# Changing a minibinder at the surface of a barstar domain

The surface covered by this binder ran across the target's strands, the helices beside them and neighboring loops, mixing hydrophobic side chains with polar groups and exposed backbone. The target was a barstar (barnase inhibitor) domain-containing protein from Pseudomonadota, possibly represented here by just one domain.

Target sequence: MLLQTVRPNIVQAIRAFRVDDLLSAAQDLGHHFLYANLSSAQTKQEVLEGIAQAFLFPPHFGKNLDALHDCMTDLVNKSGSQSGFVVVLEQLPDSPRFDREAREQLLDVFRDAADFWGERKIPFRCFYSFQ

The binder, a 94-residue miniprotein, faced it with helices 1 and 2.

Starting sequence: DDAELRRLAAEYLDVAQNYGPFFQRNPELNRVREELAKVINGVLESPDPDVSEADRAAIRRYAEEILRLLEGKESRPARAVKEILNRILRALDQ

Co-folded model of the target and the binder:
């Protein structure tokens, strides 16, 4: 899979891609790869905590959407320059405790992050799947 | 004095994030990954350029535990993680 042929700076469902193929493609381009398996999460708070744990956010992470946005637009400074990002949110819940509104609010954070990095001319590709 | 240690700790976070699927497939290893990341995040967020003796001990303990869990593993992710952790341990010895 040639990641550079995938439109950057958008959020999209995983349809034809495997997680390992996305990892290999990110490594080939030197992109930072952020992966969260959320199969154990059922609520918005559990999703936010699962992302924070998987992405290794600082312990004072506020477990809210504004804090998530701040982390997704600030995380890279700890390691120096970045050539691009691939973000994978696997097995997002789709249930009464994490419904369509909660899902779109979460994904909007990643869309806003994608726009932030796009304005800086840094590729940011986010992929998600449902439980 | 601890500038190299702090730089290597930041590099560990990058390596640990980049191989997220490798870690998340192994719950025992992933738990230690997260504990080490908590310590390192605390160190890197501190304005103090020096790393406390308590933080140095915690970093050593978790790094050694990850290396023990990876003993005999030779996949690309395992080698990358072992490499950065051994560099951290050498920096702690100085």
């Amino acid at each position: 899979m040639l990641l550079q042929t995938v439109r950057p700076n958008i959020v999209q469902a995983i349809r034809a891609f495997r997680v390992d193929d996305l990892l290999s493609a990110a490594q080939d381009l030197g992109h930072h790869f952020l992966y969260a398996n959320l199969s154990s999460a059922q609520t918005k708070q559990e999703v936010l905590e699962g992302i924070a744990q998987a992405f290794l956010f600082p312990p004072h992470f506020g477990k809210n959407l504004d804090a998530l946005h701040d982390c997704m637009t600030d995380l890279v400074n700890k390691s120096g320059s970045q050539s691009g990002f691939v973000v994978v949110l696997e097995q997002l819940p789709d249930s009464p405790r994490f419904d369509r509104e909660a899902r779109e609010q979460l994904l909007d954070v990643f869309r806003d992050a994608a726009d932030f990095w796009g304005e800086r001319k840094i590729p940011f590709r986010c992929f998600y799947s449902f439980q | 004095d601890d500038a190299e240690l702090r730089r290597l700790a930041a590099e560990y976070l990058d390596v640990a994030q980049n191989y997220g699927p490798f870690f998340q497939r192994n719950p025992e290893l992933n738990r230690v990954r997260e504990e080490l990341a908590k310590v390192i995040n605390g160190v890197l967020e501190s304005p103090d350029p020096d790393v406390s003796e308590a933080d140095r001990a915690a970093i050593r303990r978790y790094a050694e535990e990850i290396l023990r869990l990876l003993e005999g593993k030779e996949s690309r992710p395992a080698r990358a993680v072992k490499e950065i952790l051994n560099r951290i341990l050498r920096a702690l010895d100085q």

Every structure and outcome here reflects how a predictive model saw the interface, and none was measured in a laboratory. Each mutant was made from the template, meaning the best design so far, and its changes were kept only if it outperformed that template.

## E34V/E45M

On binder helix 2, E34 lay against target Q53, while E45 touched target P58 and hydrogen-bonded to H60. Replacing them with valine and methionine gave a mutant that far outperformed the start in silico and became the template. V34 only grazed target Q53 and L56, and M45 rested on H60. Elsewhere, binder D14 gained a hydrogen bond to the target S79 backbone, and binder Q24 reached target A54. Shedding charge near hydrophobic surface may have helped, but this mutant could not separate the two changes.

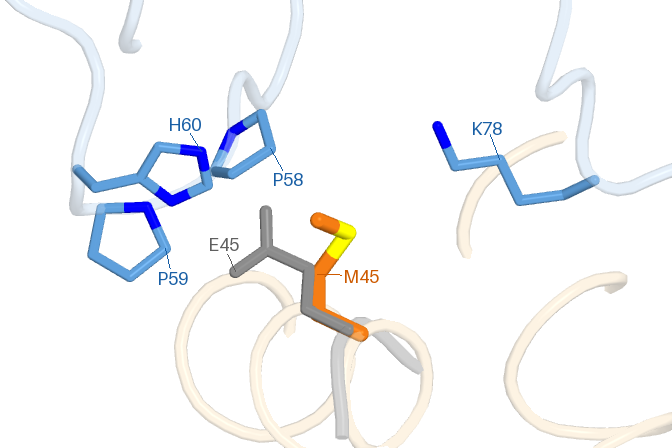
E45M is shown near target P58, P59, H60 and K78, with the old side chain gray, the new one orange and target residues blue. Throughout, dashed lines are the polar contacts of just the one model drawn; the text counts only contacts that most of the models share.

## V34R

Arginine replaced binder V34, which had lightly brushed target Q53 and L56. The change was predicted to be very harmful. R34 lay against target Q53, and binder Q24 lost touch with target A54. Since both glutamate and arginine appeared in poorer designs, this site may prefer a compact, uncharged side chain.

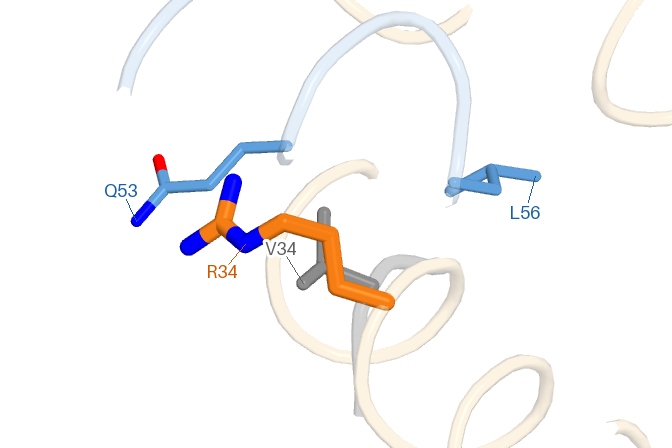
V34R is shown beside target Q53 and L56.

## A16L/Q24M

Both changes fell on binder helix 1. A16 had skimmed target L56, while Q24 had hydrogen-bonded to the backbone of target Y35 and N37 and touched Y35 and A54. In silico, the mutant underperformed by a wide margin. The model could not place it reliably, leaving no contacts to interpret. Methionine lacks glutamine's amide and leucine needs more room than alanine, so either change could have been responsible.

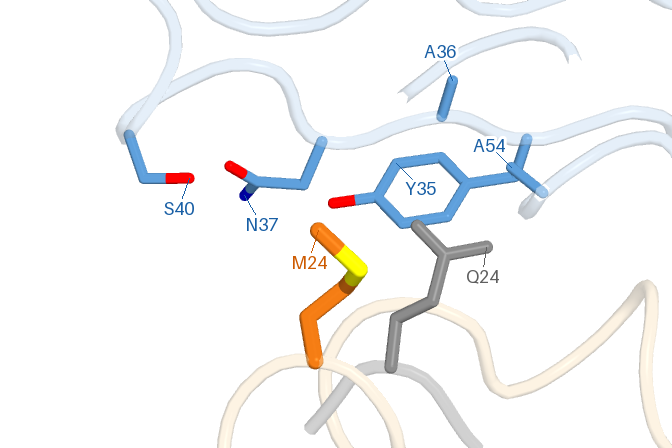
Q24M is shown with target Y35, A36, N37, S40 and A54.

## L13Y/Q17S

On helix 1, binder L13 had made glancing contact with target L56 and K78. Binder Q17 had rested against target L34 and L56 and hydrogen-bonded to the F55 backbone. Enlarging the first and shortening the second was predicted to be strongly harmful. Y13 met target L56 and K78 and bonded to the L56 backbone, but S17 hardly reached the target. Serine may have left a hollow, or tyrosine may have fitted awkwardly.

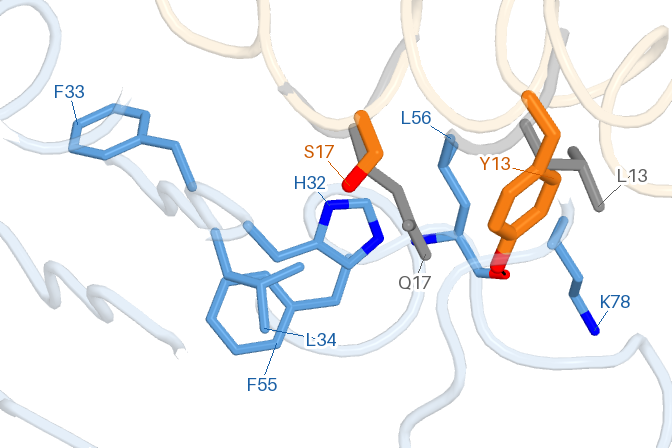
L13Y and Q17S appear among target H32, F33, L34, F55, L56 and K78.

## A37I

Binder A37 on helix 2 had set its methyl group against target L56. With isoleucine there, the design greatly underperformed in silico. No dependable arrangement of the complex emerged, possibly because a branched side chain could not fit where the helix approached so closely.

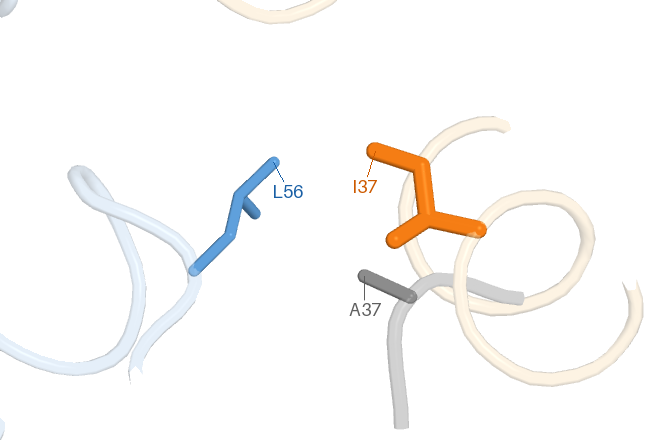
A37I is shown next to target L56.

## A10Q/Y19Q

Glutamines replaced two residues of binder helix 1: A10, which had touched target K78, and Y19, which had hydrogen-bonded to target Q27. The pair was predicted to be harmless but brought no gain, so the template stayed. Q10 still met K78, whereas Q19 scarcely reached Q27, suggesting that the tyrosine's hydrogen bond was dispensable.

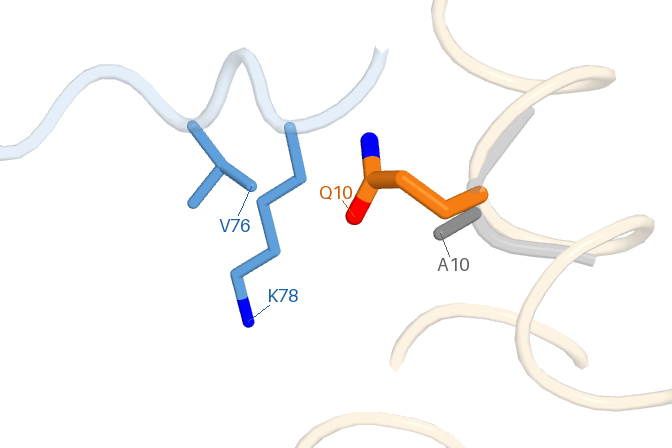
A10Q is shown with target V76 and K78.

## Q17M

Methionine took the place of binder Q17, which had contacted target L34 and L56 and bonded to the F55 backbone. This mutant ran about level with the template in silico and was not kept. M17 retained only the contact with target L34. Filling the space may therefore matter more than hydrogen bonding here, which would also fit the earlier serine-containing mutant.

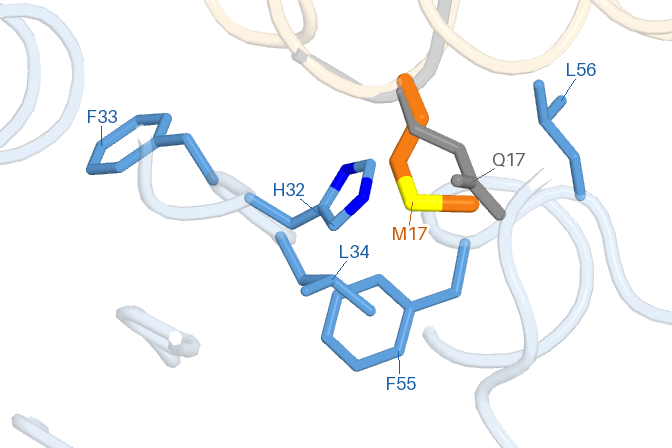
Q17M appears alongside target H32, F33, L34, F55 and L56.

## A37Y

Binder A37, the small neighbor of target L56, was changed to tyrosine. The substitution was predicted to be severely harmful. Y37 touched target L56 and F57 and hydrogen-bonded to their backbone. However, binder R33 and N41 lost their bonds to the target backbone, and binder Q17 lost contact with L56. Taken with the isoleucine result, this suggested that bulk at position 37 disturbed the surrounding interface.

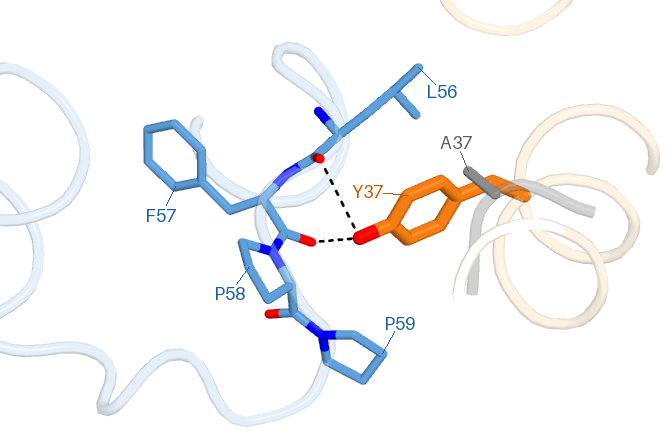
A37Y is shown against target L56, F57, P58 and P59.

## Q24V

Valine replaced binder Q24, the hydrogen-bonding partner of the target backbone at Y35 and N37. The mutant underperformed in silico. V24 touched both residues without bonding to them. Binder R33 also lost its bond to target A54, and binder A10 its contact with target K78. Nonpolar contact apparently could not stand in for the amide.

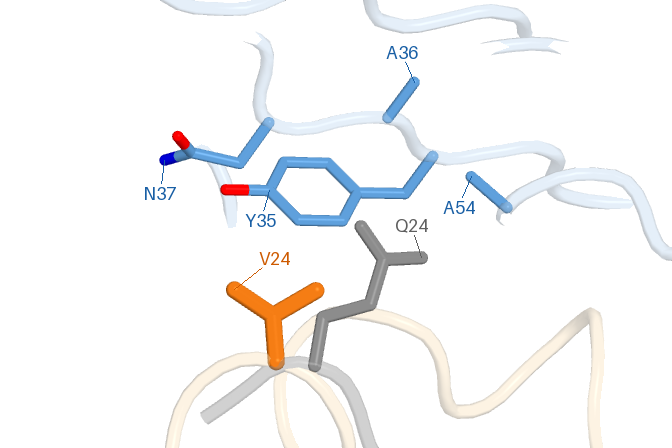
Q24V is shown with target Y35, A36, N37 and A54.

## Q24F/R33F

Phenylalanines replaced binder Q24, which had bonded to the backbone of target Y35 and N37, and binder R33 on helix 2, which had bonded to the target A54 backbone and leaned on L56. Together they were predicted to be highly harmful. The binder's placement became uncertain. Lost hydrogen bonds or added bulk could explain this, though neither change could be blamed alone.

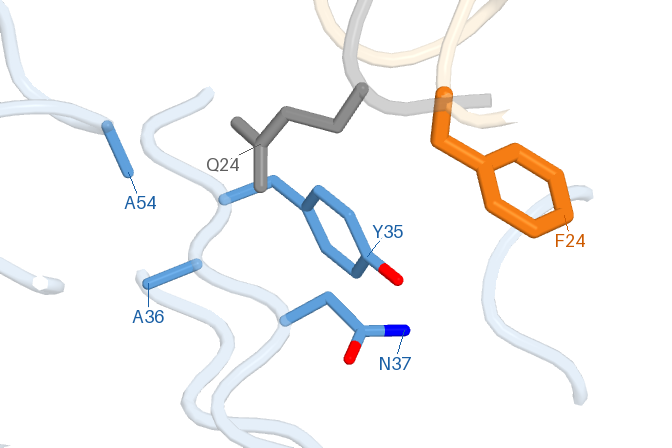
Q24F, overlaid on the earlier design's pose, is shown with target Y35, A36, N37 and A54.

## R25Q

Binder R25 on helix 1 had formed a salt bridge with target D20. Changing it to glutamine was predicted to be harmless, with no advantage to carry forward. Q25 made no lasting contact with the target. The bridge probably contributed little, as is common when water competes for charged groups.

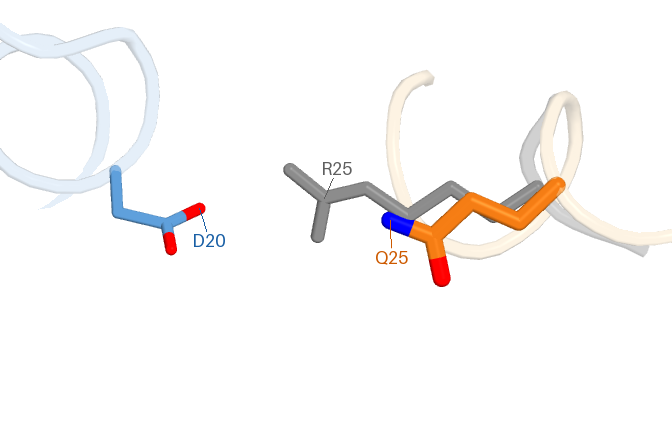
R25Q is shown near target D20.

## Q24N

Asparagine shortened binder Q24 by one methylene while preserving the amide that had bonded to the backbone of target Y35 and N37. In silico, the result underperformed the template. N24 still touched both residues, but the hydrogen bonds were gone. The position seemed to need glutamine's reach as well as its chemistry.

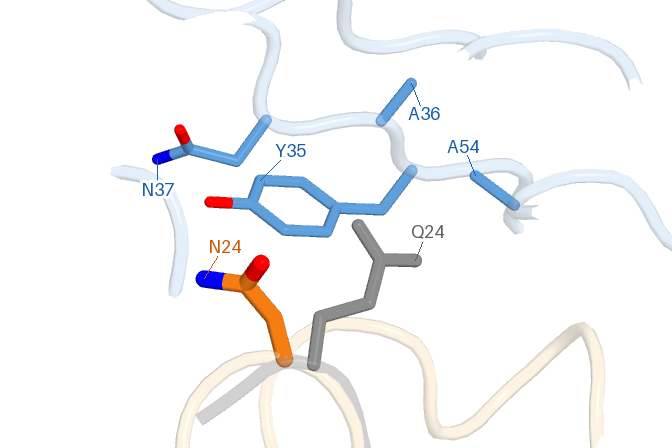
Q24N appears beside target Y35, A36, N37 and A54.

## P21L

Binder P21 on helix 1 had sat against target F33 and Y35. Its leucine mutant outperformed the template in silico and took over that role. L21 kept target Y35 and traded F33 for V19, D20 and L23 on a target helix. The longer side chain probably covered this largely hydrophobic patch better, and removing proline may also have steadied the binder's helix.

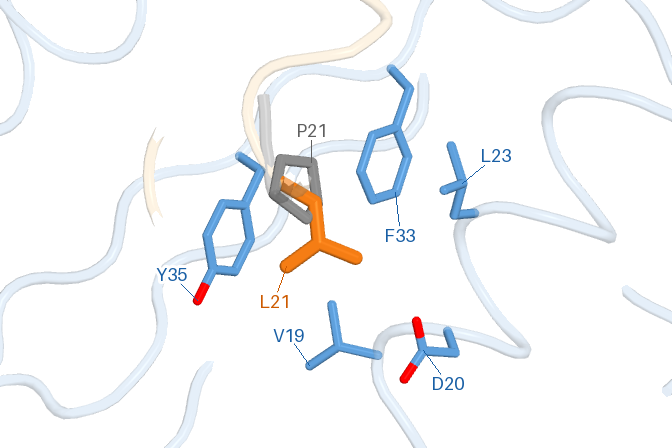
P21L is shown among target V19, D20, L23, F33 and Y35.

## D14S/M45E

In the new template, binder D14 on helix 1 touched target N77, and binder M45 lay against target P58 and H60. Introducing serine and restoring the original glutamate was predicted to be neutral, and neither was kept. S14 only brushed target H32 and S79, while E45 held both of methionine's contacts and regained the hydrogen bond to H60. This hinted that E34V had driven the early gain, although the accompanying changes prevented a clean comparison.

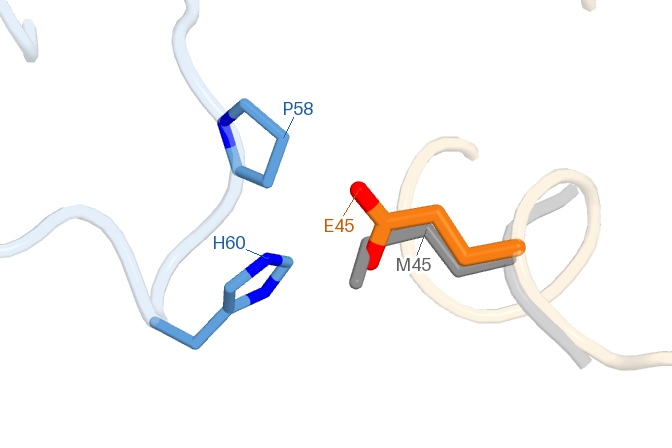
M45E is shown with target P58 and H60.

## R33K/N41H

On helix 2, binder R33 and N41 had hydrogen-bonded to the target backbone at A54 and L56, respectively. Exchanging them for lysine and histidine was predicted to be harmful. H41 kept its bond and touched target F57, P58 and P59, but K33 merely rested on target L56. Binder Q24 also lost its bonds to the target backbone. A weakened polar network was a plausible cause, with each change's share unknown.

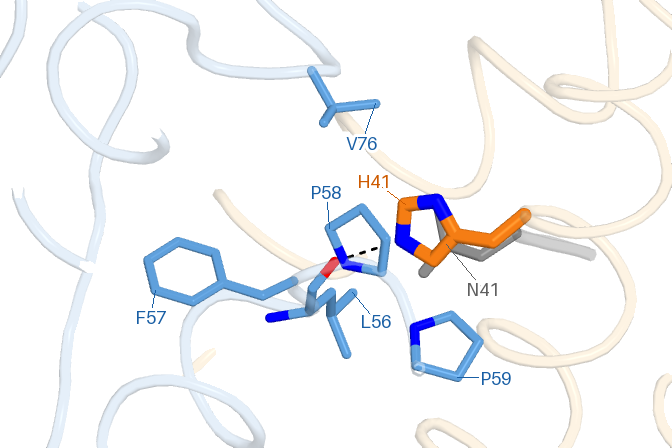
N41H appears with target L56, F57, P58, P59 and V76.

## M45Y

Tyrosine replaced binder M45 beside target P58 and H60. The mutant roughly matched the template in silico and was set aside. Y45 kept the same partners, and binder N41 gained a bond to the target F57 backbone. Position 45 thus appeared to accept quite different side chains.

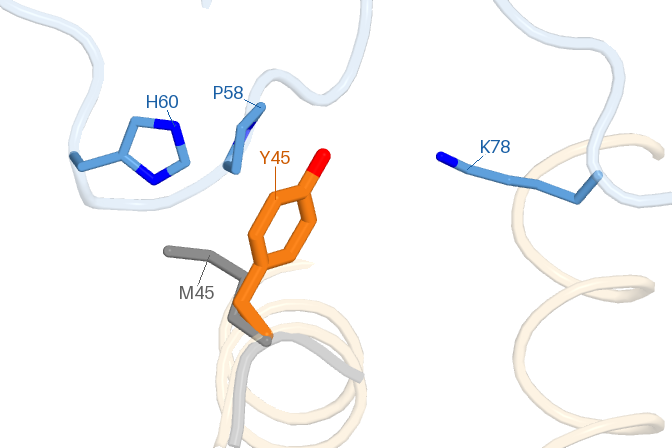
M45Y is shown near target P58, H60 and K78.

## The final design: P21L/E34V/E45M

The best design carried P21L/E34V/E45M. It far outperformed the start in silico, and its interface was predicted with confidence.

Final sequence: DDAELRRLAAEYLDVAQNYGLFFQRNPELNRVRVELAKVINGVLMSPDPDVSEADRAAIRRYAEEILRLLEGKESRPARAVKEILNRILRALDQ

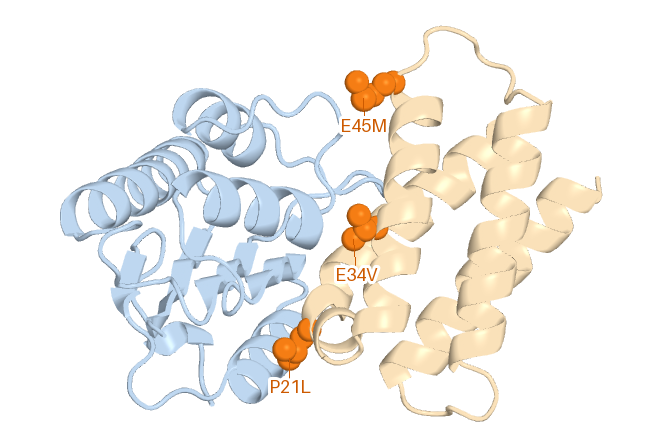
The whole final complex is shown with the target pale blue, the binder pale orange and the side chains of P21L/E34V/E45M as orange spheres.

## What this target wanted from a binder

The predictions favored a binder that combined hydrogen bonds to the target backbone with well-fitted hydrophobic contact. On binder helix 1, that meant glutamine at 24 to reach the backbone of target Y35 and N37, leucine at 21 for the patch around target V19, L23 and Y35, and probably a long side chain at 17. On helix 2, they favored alanine at 37 against target L56 and a compact, uncharged residue at 34. Keeping binder R33 and N41 was also favored, although neither was tested alone.

Binder positions 10, 14, 19, 25 and 45 tolerated the substitutions tried. The predictions argued against bulk at 37, a long charged side chain at 34, and any shortening or loss of the amide side chain at 24.